Q: The target is a predicted chitinase from the Chryseobacterium group.

Target sequence: MTALELSNKYKTLLSKNGINTPLRKAHFFAQADHESGLKAKTENLNYAADSLQGVFGSDRISLQDARRYGRTSIQVANQTAIANIVYGGEWGKKNLGNTQPGDGWKFRGRGIYQITGRSNYQQLTDWAKSRGFQVDYVANPDLLLNESDSIIAAIWYWNTRGLNNFADQDDIYSVSKIINMGSLKRKGTPKGLEGRNNKLKYYKTVFK

Starting minibinder: MSKILKIGKLMHEAGAKPSRAVKDFFRKLEELAEKGEFNPEKVKEIFEELAEEVEGDPEELLKKILEVVEE

Backbone model:
């Protein structure tokens, strides 16, 4: 589905939640396109065994577990085990609220904004209920693979970070930095800024 | 020890932390390896997208990575 088709299909939902000007839509969909290609998909954990420590760090996955569960020439990746290791333990508890066995896999990245972790799924659920949606993403995380639920989650992510304020200033740098790095206070520049800006230029022609 | 595993060790010794940029880097390394394009020029291209997330000296890290690629 194109950004224009999504904007038309979810026009009322977007408008009720402040994504209601051509410029705001252009920024919103440029970032969504860059993050996921506008597809409500699940995270892919099919990593090579030799990549897992480089990707997640030796503190989140041991070399023994990386070899046991990662992809090799004779072994398919055990994506469930990988998720529960790299998003679990003390790191997963502190950073994602993954406090229960199996939470790493249960709350792996989903949707056009790749919502990850029990705490985020709970906060999104609470927000969605406050908007009148009859959903429970903690009980039913695969709902975020549905197009409509993925758009709801993207709107939640956008609004909780105040991104309209930067979109109204046409400030692609700040919008990109918040989405890519989580905060304007982080060091460095957002990754993919040129590509995000090219998509913004395109979507400015789409949304008028 | 595989080249990809050695590169991962070099990146952690240089203070690289898990991030979307690091995930993208390793995904692209795996793609290069599968295509038979695991060479210094291609690895340098994908590293340049990562360089601003490296604490310390990204040029020194890249030099070490390219030495591993050329082994």
């Amino acid at each position: 589905m194109t950004a224009l088709e999504l904007s038309n299909k979810y026009k009322t939902l977007l408008s009720k939640n402040g994504i209601n000007t051509p410029l705001r839509k252009a920024h919103f969909f440029a970032q969504a396109d860059h993050e996921s290609g506008l597809k409500a998909k699940t995270e892919n954990l099919n990593y090579a065994a030799d990549s897992l420590q480089g990707v997640f760090g030796s503190d989140r996955i041991s070399l023994q577990d990386a070899r046991r569960y990662g992809r090799t020439s004779i072994q398919v990746a055990n994506q469930t085990a990988i998720a529960n290791i790299v998003y679990g333990g003390e790191w997963g508890k502190k950073n994602l609220g993954n406090t229960q066995p199996g939470d790493g896999w249960k709350f792996r990245g989903r949707g056009i904004y790749q919502i990850t972790g029990r705490s985020n799924y709970q906060q999104l659920t609470d927000w969605a209920k406050s908007r009148g949606f009859q959903v429970d993403y903690v009980a039913n995380p695969d709902l975020l693979l549905n197009e409509s639920d993925s758009i709801i989650a993207a709107i939640w992510y956008w609004n909780t970070r105040g991104l309209n304020n930067f979109a109204d200033q046409d400030d692609i740098y700040s919008v990109s930095k918040i989405i890519n790095m989580g905060s304007l206070k982080r060091k460095g520049t957002p990754k993919g800024l040129e590509g995000r800006n090219n998509k913004l230029k395109y979507y400015k022609t789409v949304f008028k | 020890m595989s080249k990809i595993l050695k590169i991962g060790k070099l990146m952690h010794e240089a203070g690289a932390k898990p991030s979307r940029a690091v995930k993208d880097f390793f995904r692209k390394l795996e793609e290069l390896a599968e295509k038979g394009e695991f060479n210094p020029e291609k690895v340098k291209e994908i590293f340049e997208e990562l360089a601003e997330e490296v604490e310390g000296d990204p040029e020194e890290l890249l030099k070490k990575i390219l030495e591993v690629v050329e082994e």

A: All structures and outcomes here come from computation, not measurement.

Q: How would you describe the impact of the binder mutation H12T on binding?

A: Negligible, most likely, so the starting sequence remains the working design. His12, in the binder's first helix, rests against the target's Gly57, while threonine only grazes the target's Gln53. The histidine contact seems to contribute little.

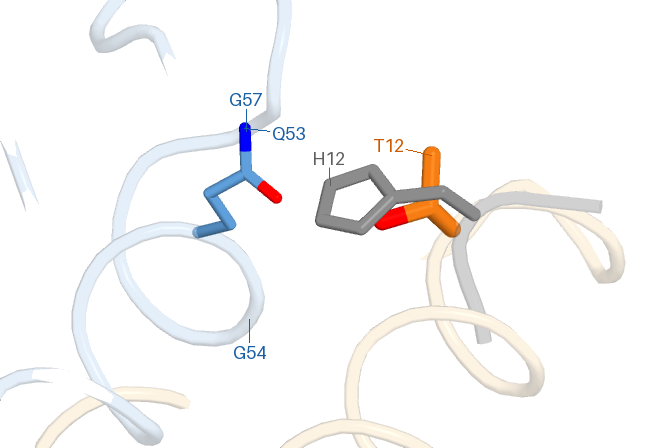
H12T beside target Gln53, Gly54 and Gly57, with the old side chain gray, the new one orange and target residues blue. Each close-up shows one of several predicted models, with close polar atoms joined by dashes; only those that persist from model to model count as bonds in the text.

Q: Would ordering G8T give me a better binder than I have now?

A: No, a far worse one is predicted. Gly8, in the binder's first helix, lightly touches the target's Gly54, and with threonine there is no reliable bound arrangement. There may be too little room for a branched side chain.

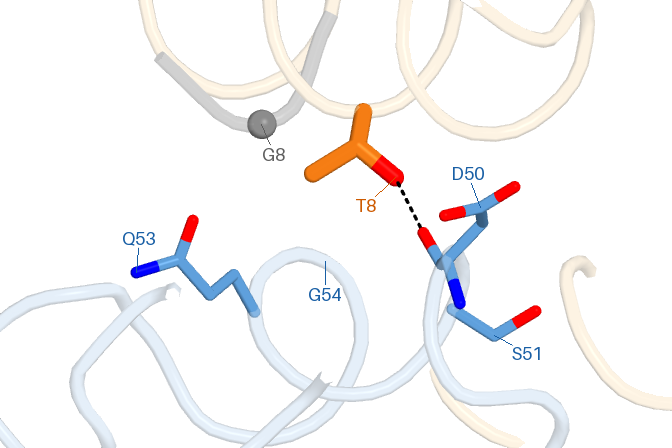
G8T with target Asp50, Ser51, Gln53 and Gly54.

Q: Could P18A give the binder a tighter hold on the target?

A: No, a looser hold is expected. The binder's loop residue Pro18 lies against the target's Phe56, whereas the alanine design cannot be placed with confidence. Proline may both stiffen the loop and offer the aromatic ring a nonpolar surface.

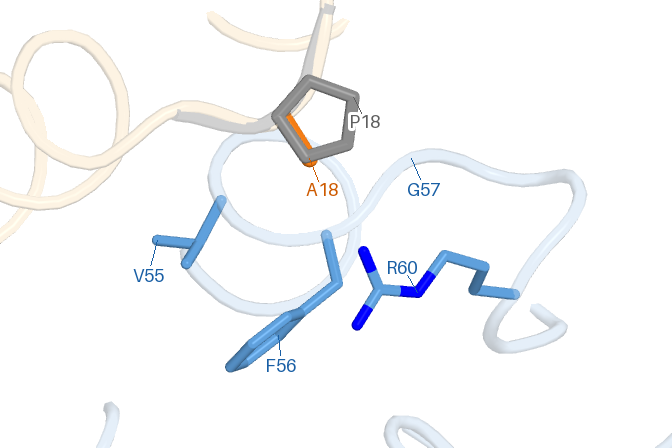
P18A laid onto the earlier design's pose, with target Val55, Phe56, Gly57 and Arg60.

Q: Does E52K give the target a stronger partner than the working design?

A: No, an equivalent one, by prediction. Glu52, in a binder loop, only brushes the target's Thr189. Lysine lies against the target's Glu194 and forms a salt bridge with it, but that added contact brings no clear benefit.

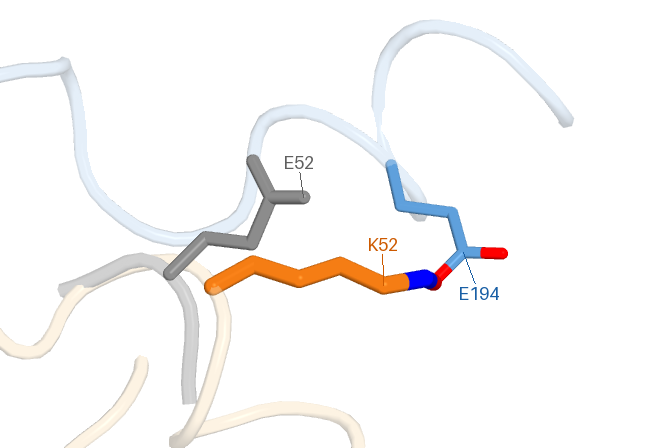
E52K near target Glu194, with the old binder laid onto the new pose.

Q: What impact does L5F have on binding?

A: Most likely a negligible one. Leucine and phenylalanine at this first-helix position both meet the target's Asp50 and Leu63, so the larger ring appears to add nothing useful.

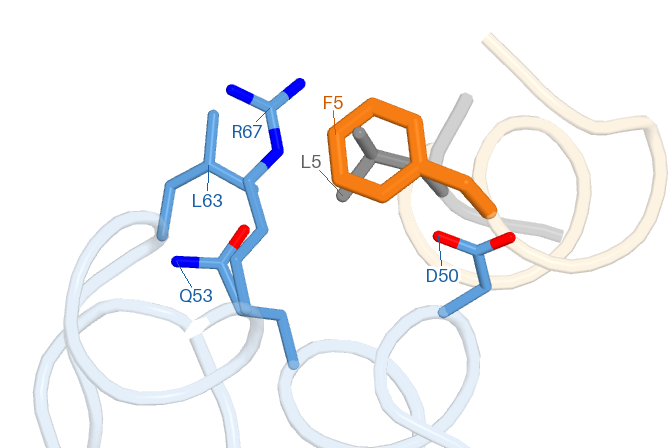
L5F with target Asp50, Gln53, Leu63 and Arg67.

Q: Would I get a better binder by ordering E55D?

A: Yes, a far better one is predicted, and it becomes the working design. The binder's loop residue Glu55 has no consistent partner, but the shorter aspartate forms a salt bridge with the target's Lys191.

Other contacts shift too. Binder Pro18 gains target Val55, binder Arg20 reaches target Ser36, and the backbones of binder Glu52 and target Gly192 hydrogen-bond, while binder Glu53 leaves Lys191. Holding the same charge closer to the backbone may help the whole binder settle differently.

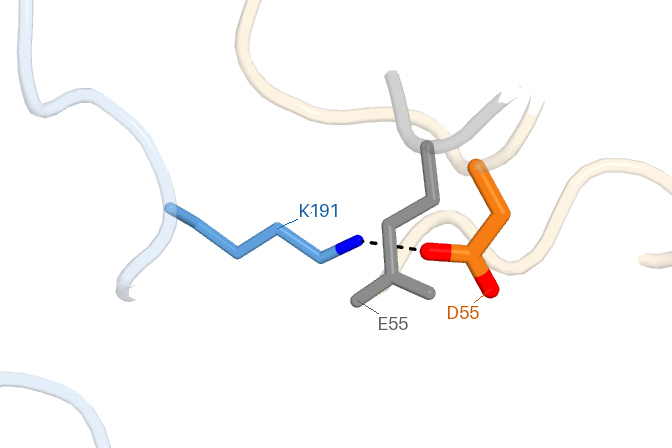
E55D near target Lys191, with the old binder laid onto the new pose.

Q: Could R27F tighten the binder's hold?

A: Yes, the modelled hold is tighter, so R27F joins E55D in the working design. Arg27, in the binder's second helix, hydrogen-bonds to the target's Asn44 and leans on its Tyr47. Phenylalanine gives up the hydrogen bonding and fits against target Asn44, Asn46 and Tyr47, suggesting that this patch suits a flat, nonpolar ring.

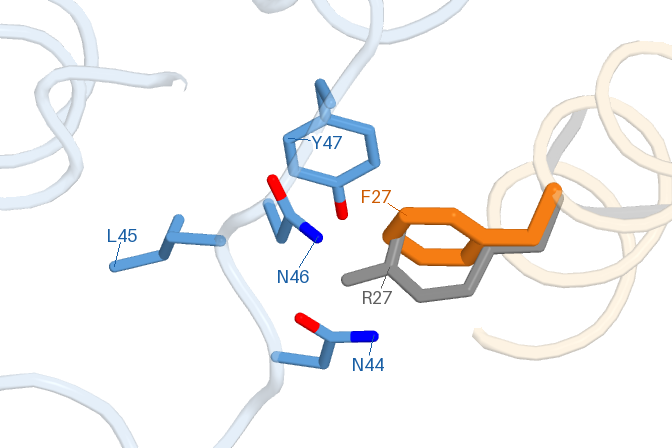
R27F with target Asn44, Leu45, Asn46 and Tyr47.

Q: Can you check whether R20T makes a stronger partner than the working design?

A: It makes a much weaker one in the predictions. From the binder's second helix, Arg20 hydrogen-bonds to the backbone of target Asp33 and His34 and contacts Glu35. Threonine merely skims His34 and Glu35, and is probably too short to reach those backbone oxygens.

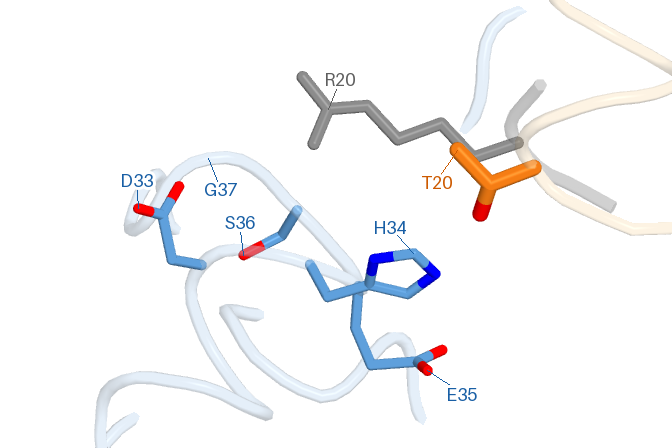
R20T with the target stretch from Asp33 to Gly37.

Q: How would you describe the effect of K23P on binding?

A: Strongly negative, most likely. Lys23, in the binder's second helix, forms a salt bridge with target Glu43 and lies along target Tyr47, Val55 and Phe56. Proline keeps only Tyr47, and Val55 loses binder Pro18 while gaining binder Val22. Besides removing the charge pair, proline probably distorts the helix, since it lacks a backbone amide hydrogen.

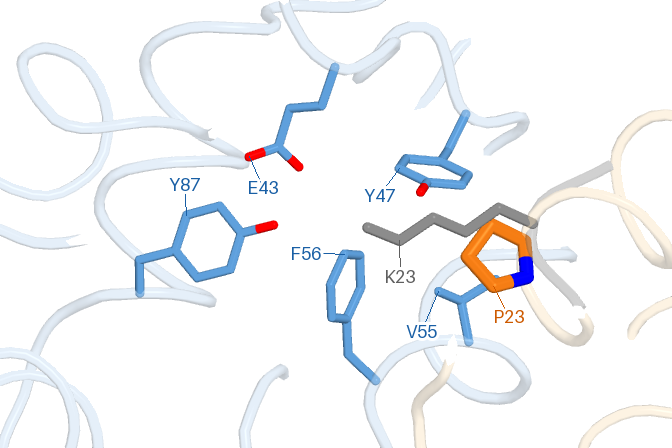
K23P with target Glu43, Tyr47, Val55, Phe56 and Tyr87.

Q: Would ordering F27Y get me a better binder?

A: No, it is expected to be far worse. The binder's Phe27 sits against target Asn44, Asn46 and Tyr47, but tyrosine retains only a glancing touch on Asn44. Binder Pro18 also loses target Val55. The added hydroxyl may not fit, or may be costly to bury without a partner.

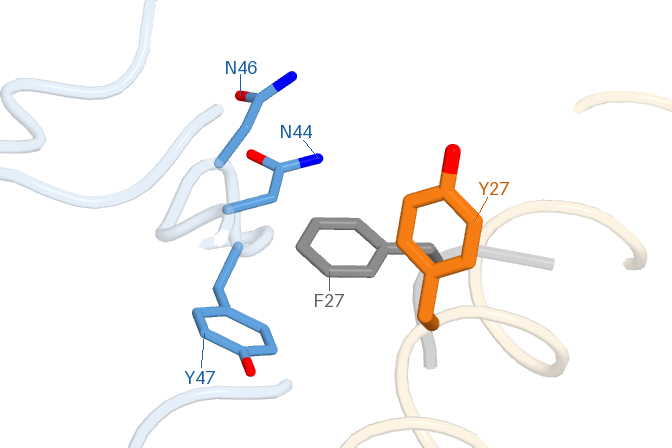
F27Y with target Asn44, Asn46 and Tyr47.

Q: Could D55P give a tighter hold on the target?

A: No, the computed hold is far looser. The binder loop loses its salt bridge to target Lys191, which proline scarcely reaches, and binder Pro18 parts from target Val55. Since glutamate also does much worse than aspartate, this position seems to need both negative charge and a particular reach.

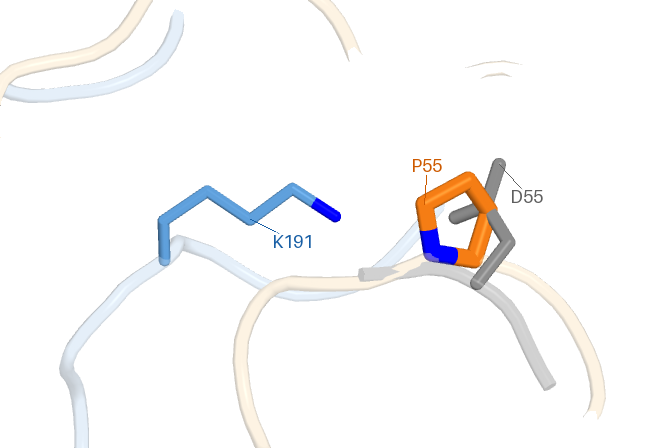
D55P with target Lys191.

Q: Does G8T, applied to the present working design, give the target a stronger partner?

A: No, a far weaker one is again predicted. The light contact between binder Gly8 and target Gly54 gives way to a complex with no dependable placement. Crowding remains plausible, though the contacts cannot confirm it.

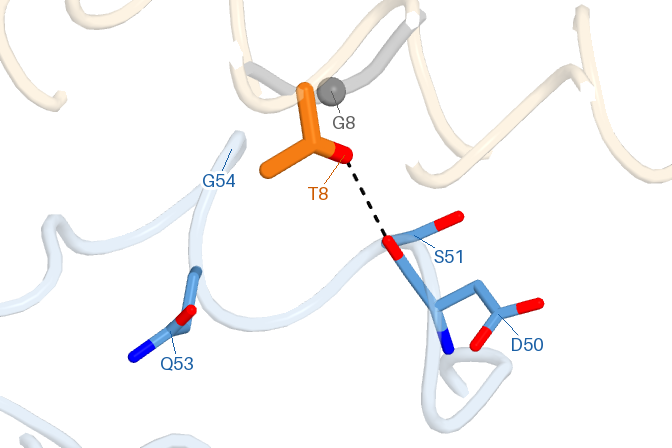
G8T alongside target Asp50, Ser51, Gln53 and Gly54.

Q: What is the impact of E52R on binding?

A: Very negative, most likely. The binder's Glu52 now nestles against target Gly192, Leu193 and Glu194 and hydrogen-bonds to the backbone of Leu193, Glu194 and Gly195, despite Glu194's like charge. Arginine just grazes Glu194, and binder Glu53 loses a hydrogen bond to the Gly192 backbone that appears with R27F.

Glutamate probably caps the start of this target helix, where free backbone amides welcome a negative charge. E52K is neutral in the starting design, perhaps because that design has no such cap to lose.

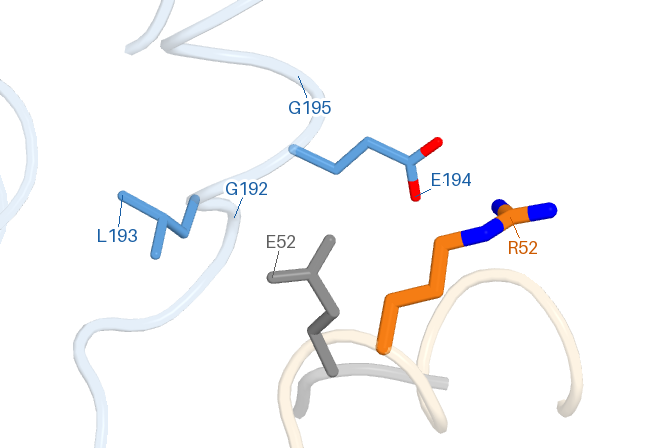
E52R with target Gly192, Leu193, Glu194 and Gly195.

Q: Would S2T be a better binder to order than the one I have?

A: No, an equivalent one is predicted, so the binder keeps Ser2. Either residue at this loop position hydrogen-bonds to the target's Asp50. Threonine also presses against it, to no evident advantage.

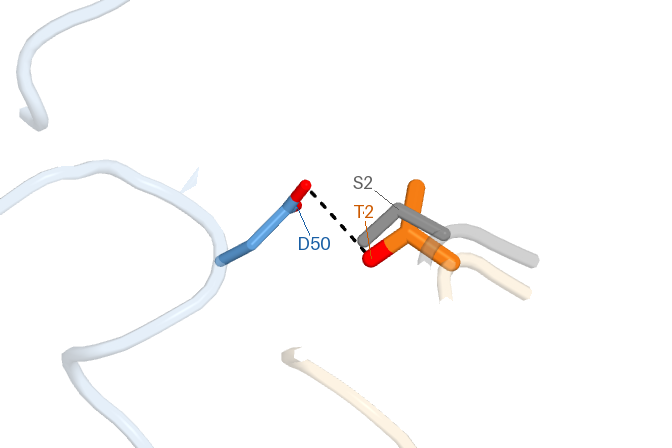
S2T with target Asp50.

Q: Could H12R give the binder a tighter hold?

A: Yes, a tighter hold is expected, and the mutation enters the working design. Arginine keeps histidine's contact with target Gly57, adds target Gly54 and hydrogen-bonds to the backbone of target Val55. Its length plausibly brings a donor to an oxygen that histidine and threonine miss.

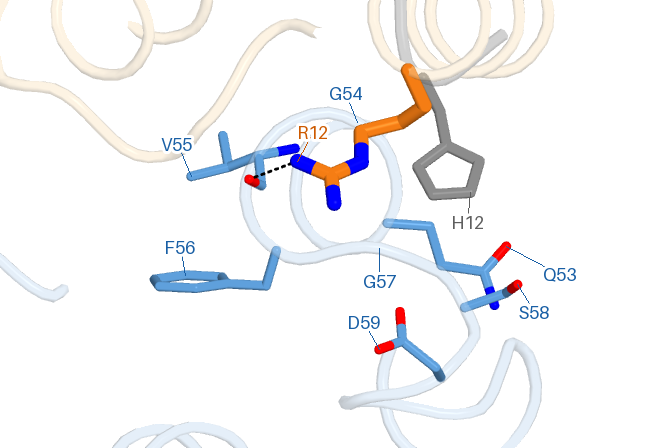
H12R with the target stretch from Gln53 to Asp59.

Q: Can you check whether R12L gives the target a stronger partner than the working design?

A: The prediction is a weaker one, so the binder keeps Arg12. Leucine still meets target Gly54 and Gly57 but cannot hydrogen-bond to Val55. That supports a role for the polar tip, although distant changes may also matter: binder Glu52 loses its backbone bond to target Gly192, and binder Glu53 regains target Lys191.

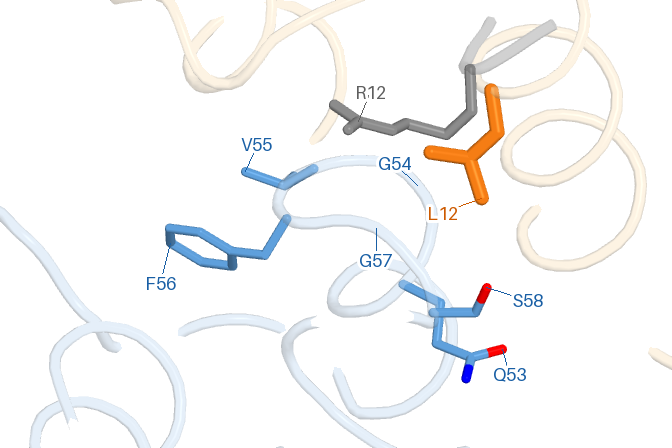
R12L with the target stretch from Gln53 to Ser58.

Q: Which design is best overall?

A: The one carrying E55D, R27F and H12R. It is predicted to bind far better than the starting design, with a confidently modelled interface.

Final sequence: MSKILKIGKLMREAGAKPSRAVKDFFFKLEELAEKGEFNPEKVKEIFEELAEEVDGDPEELLKKILEVVEE

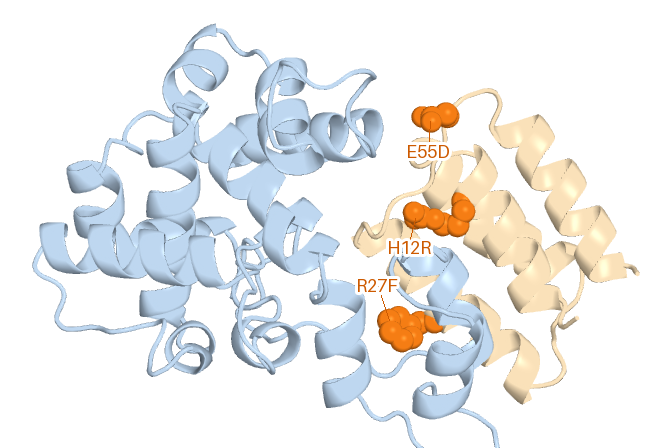
The final complex, with the target pale blue, the binder pale orange and the side chains from H12R, R27F and E55D as orange spheres.

Q: What does this target want from a binder?

A: The predictions favor nonpolar contact along the target's Asn44 to Phe56 stretch, supplied by binder Pro18 and Phe27. They also favor long, positive side chains at binder positions 12, 20 and 23: arginines reaching the target backbone at Val55 and Asp33, and a lysine pairing with target Glu43. In the binder loop they favor acids, with Asp55 meeting target Lys191 and Glu52 bonding to the target backbone from Leu193 to Gly195.

Binder Ile4, Phe26, Glu30 and Glu34 also line the interface, though no mutation tests them, while position 2 tolerates threonine and position 5 phenylalanine. The predictions argue against threonine at binder position 8 or 20, alanine at 18, proline at 23 or 55, leucine at 12, and arginine at 52 once glutamate engages the target backbone there. Even close relatives can be poor substitutes, as with tyrosine at 27 and glutamate at 55.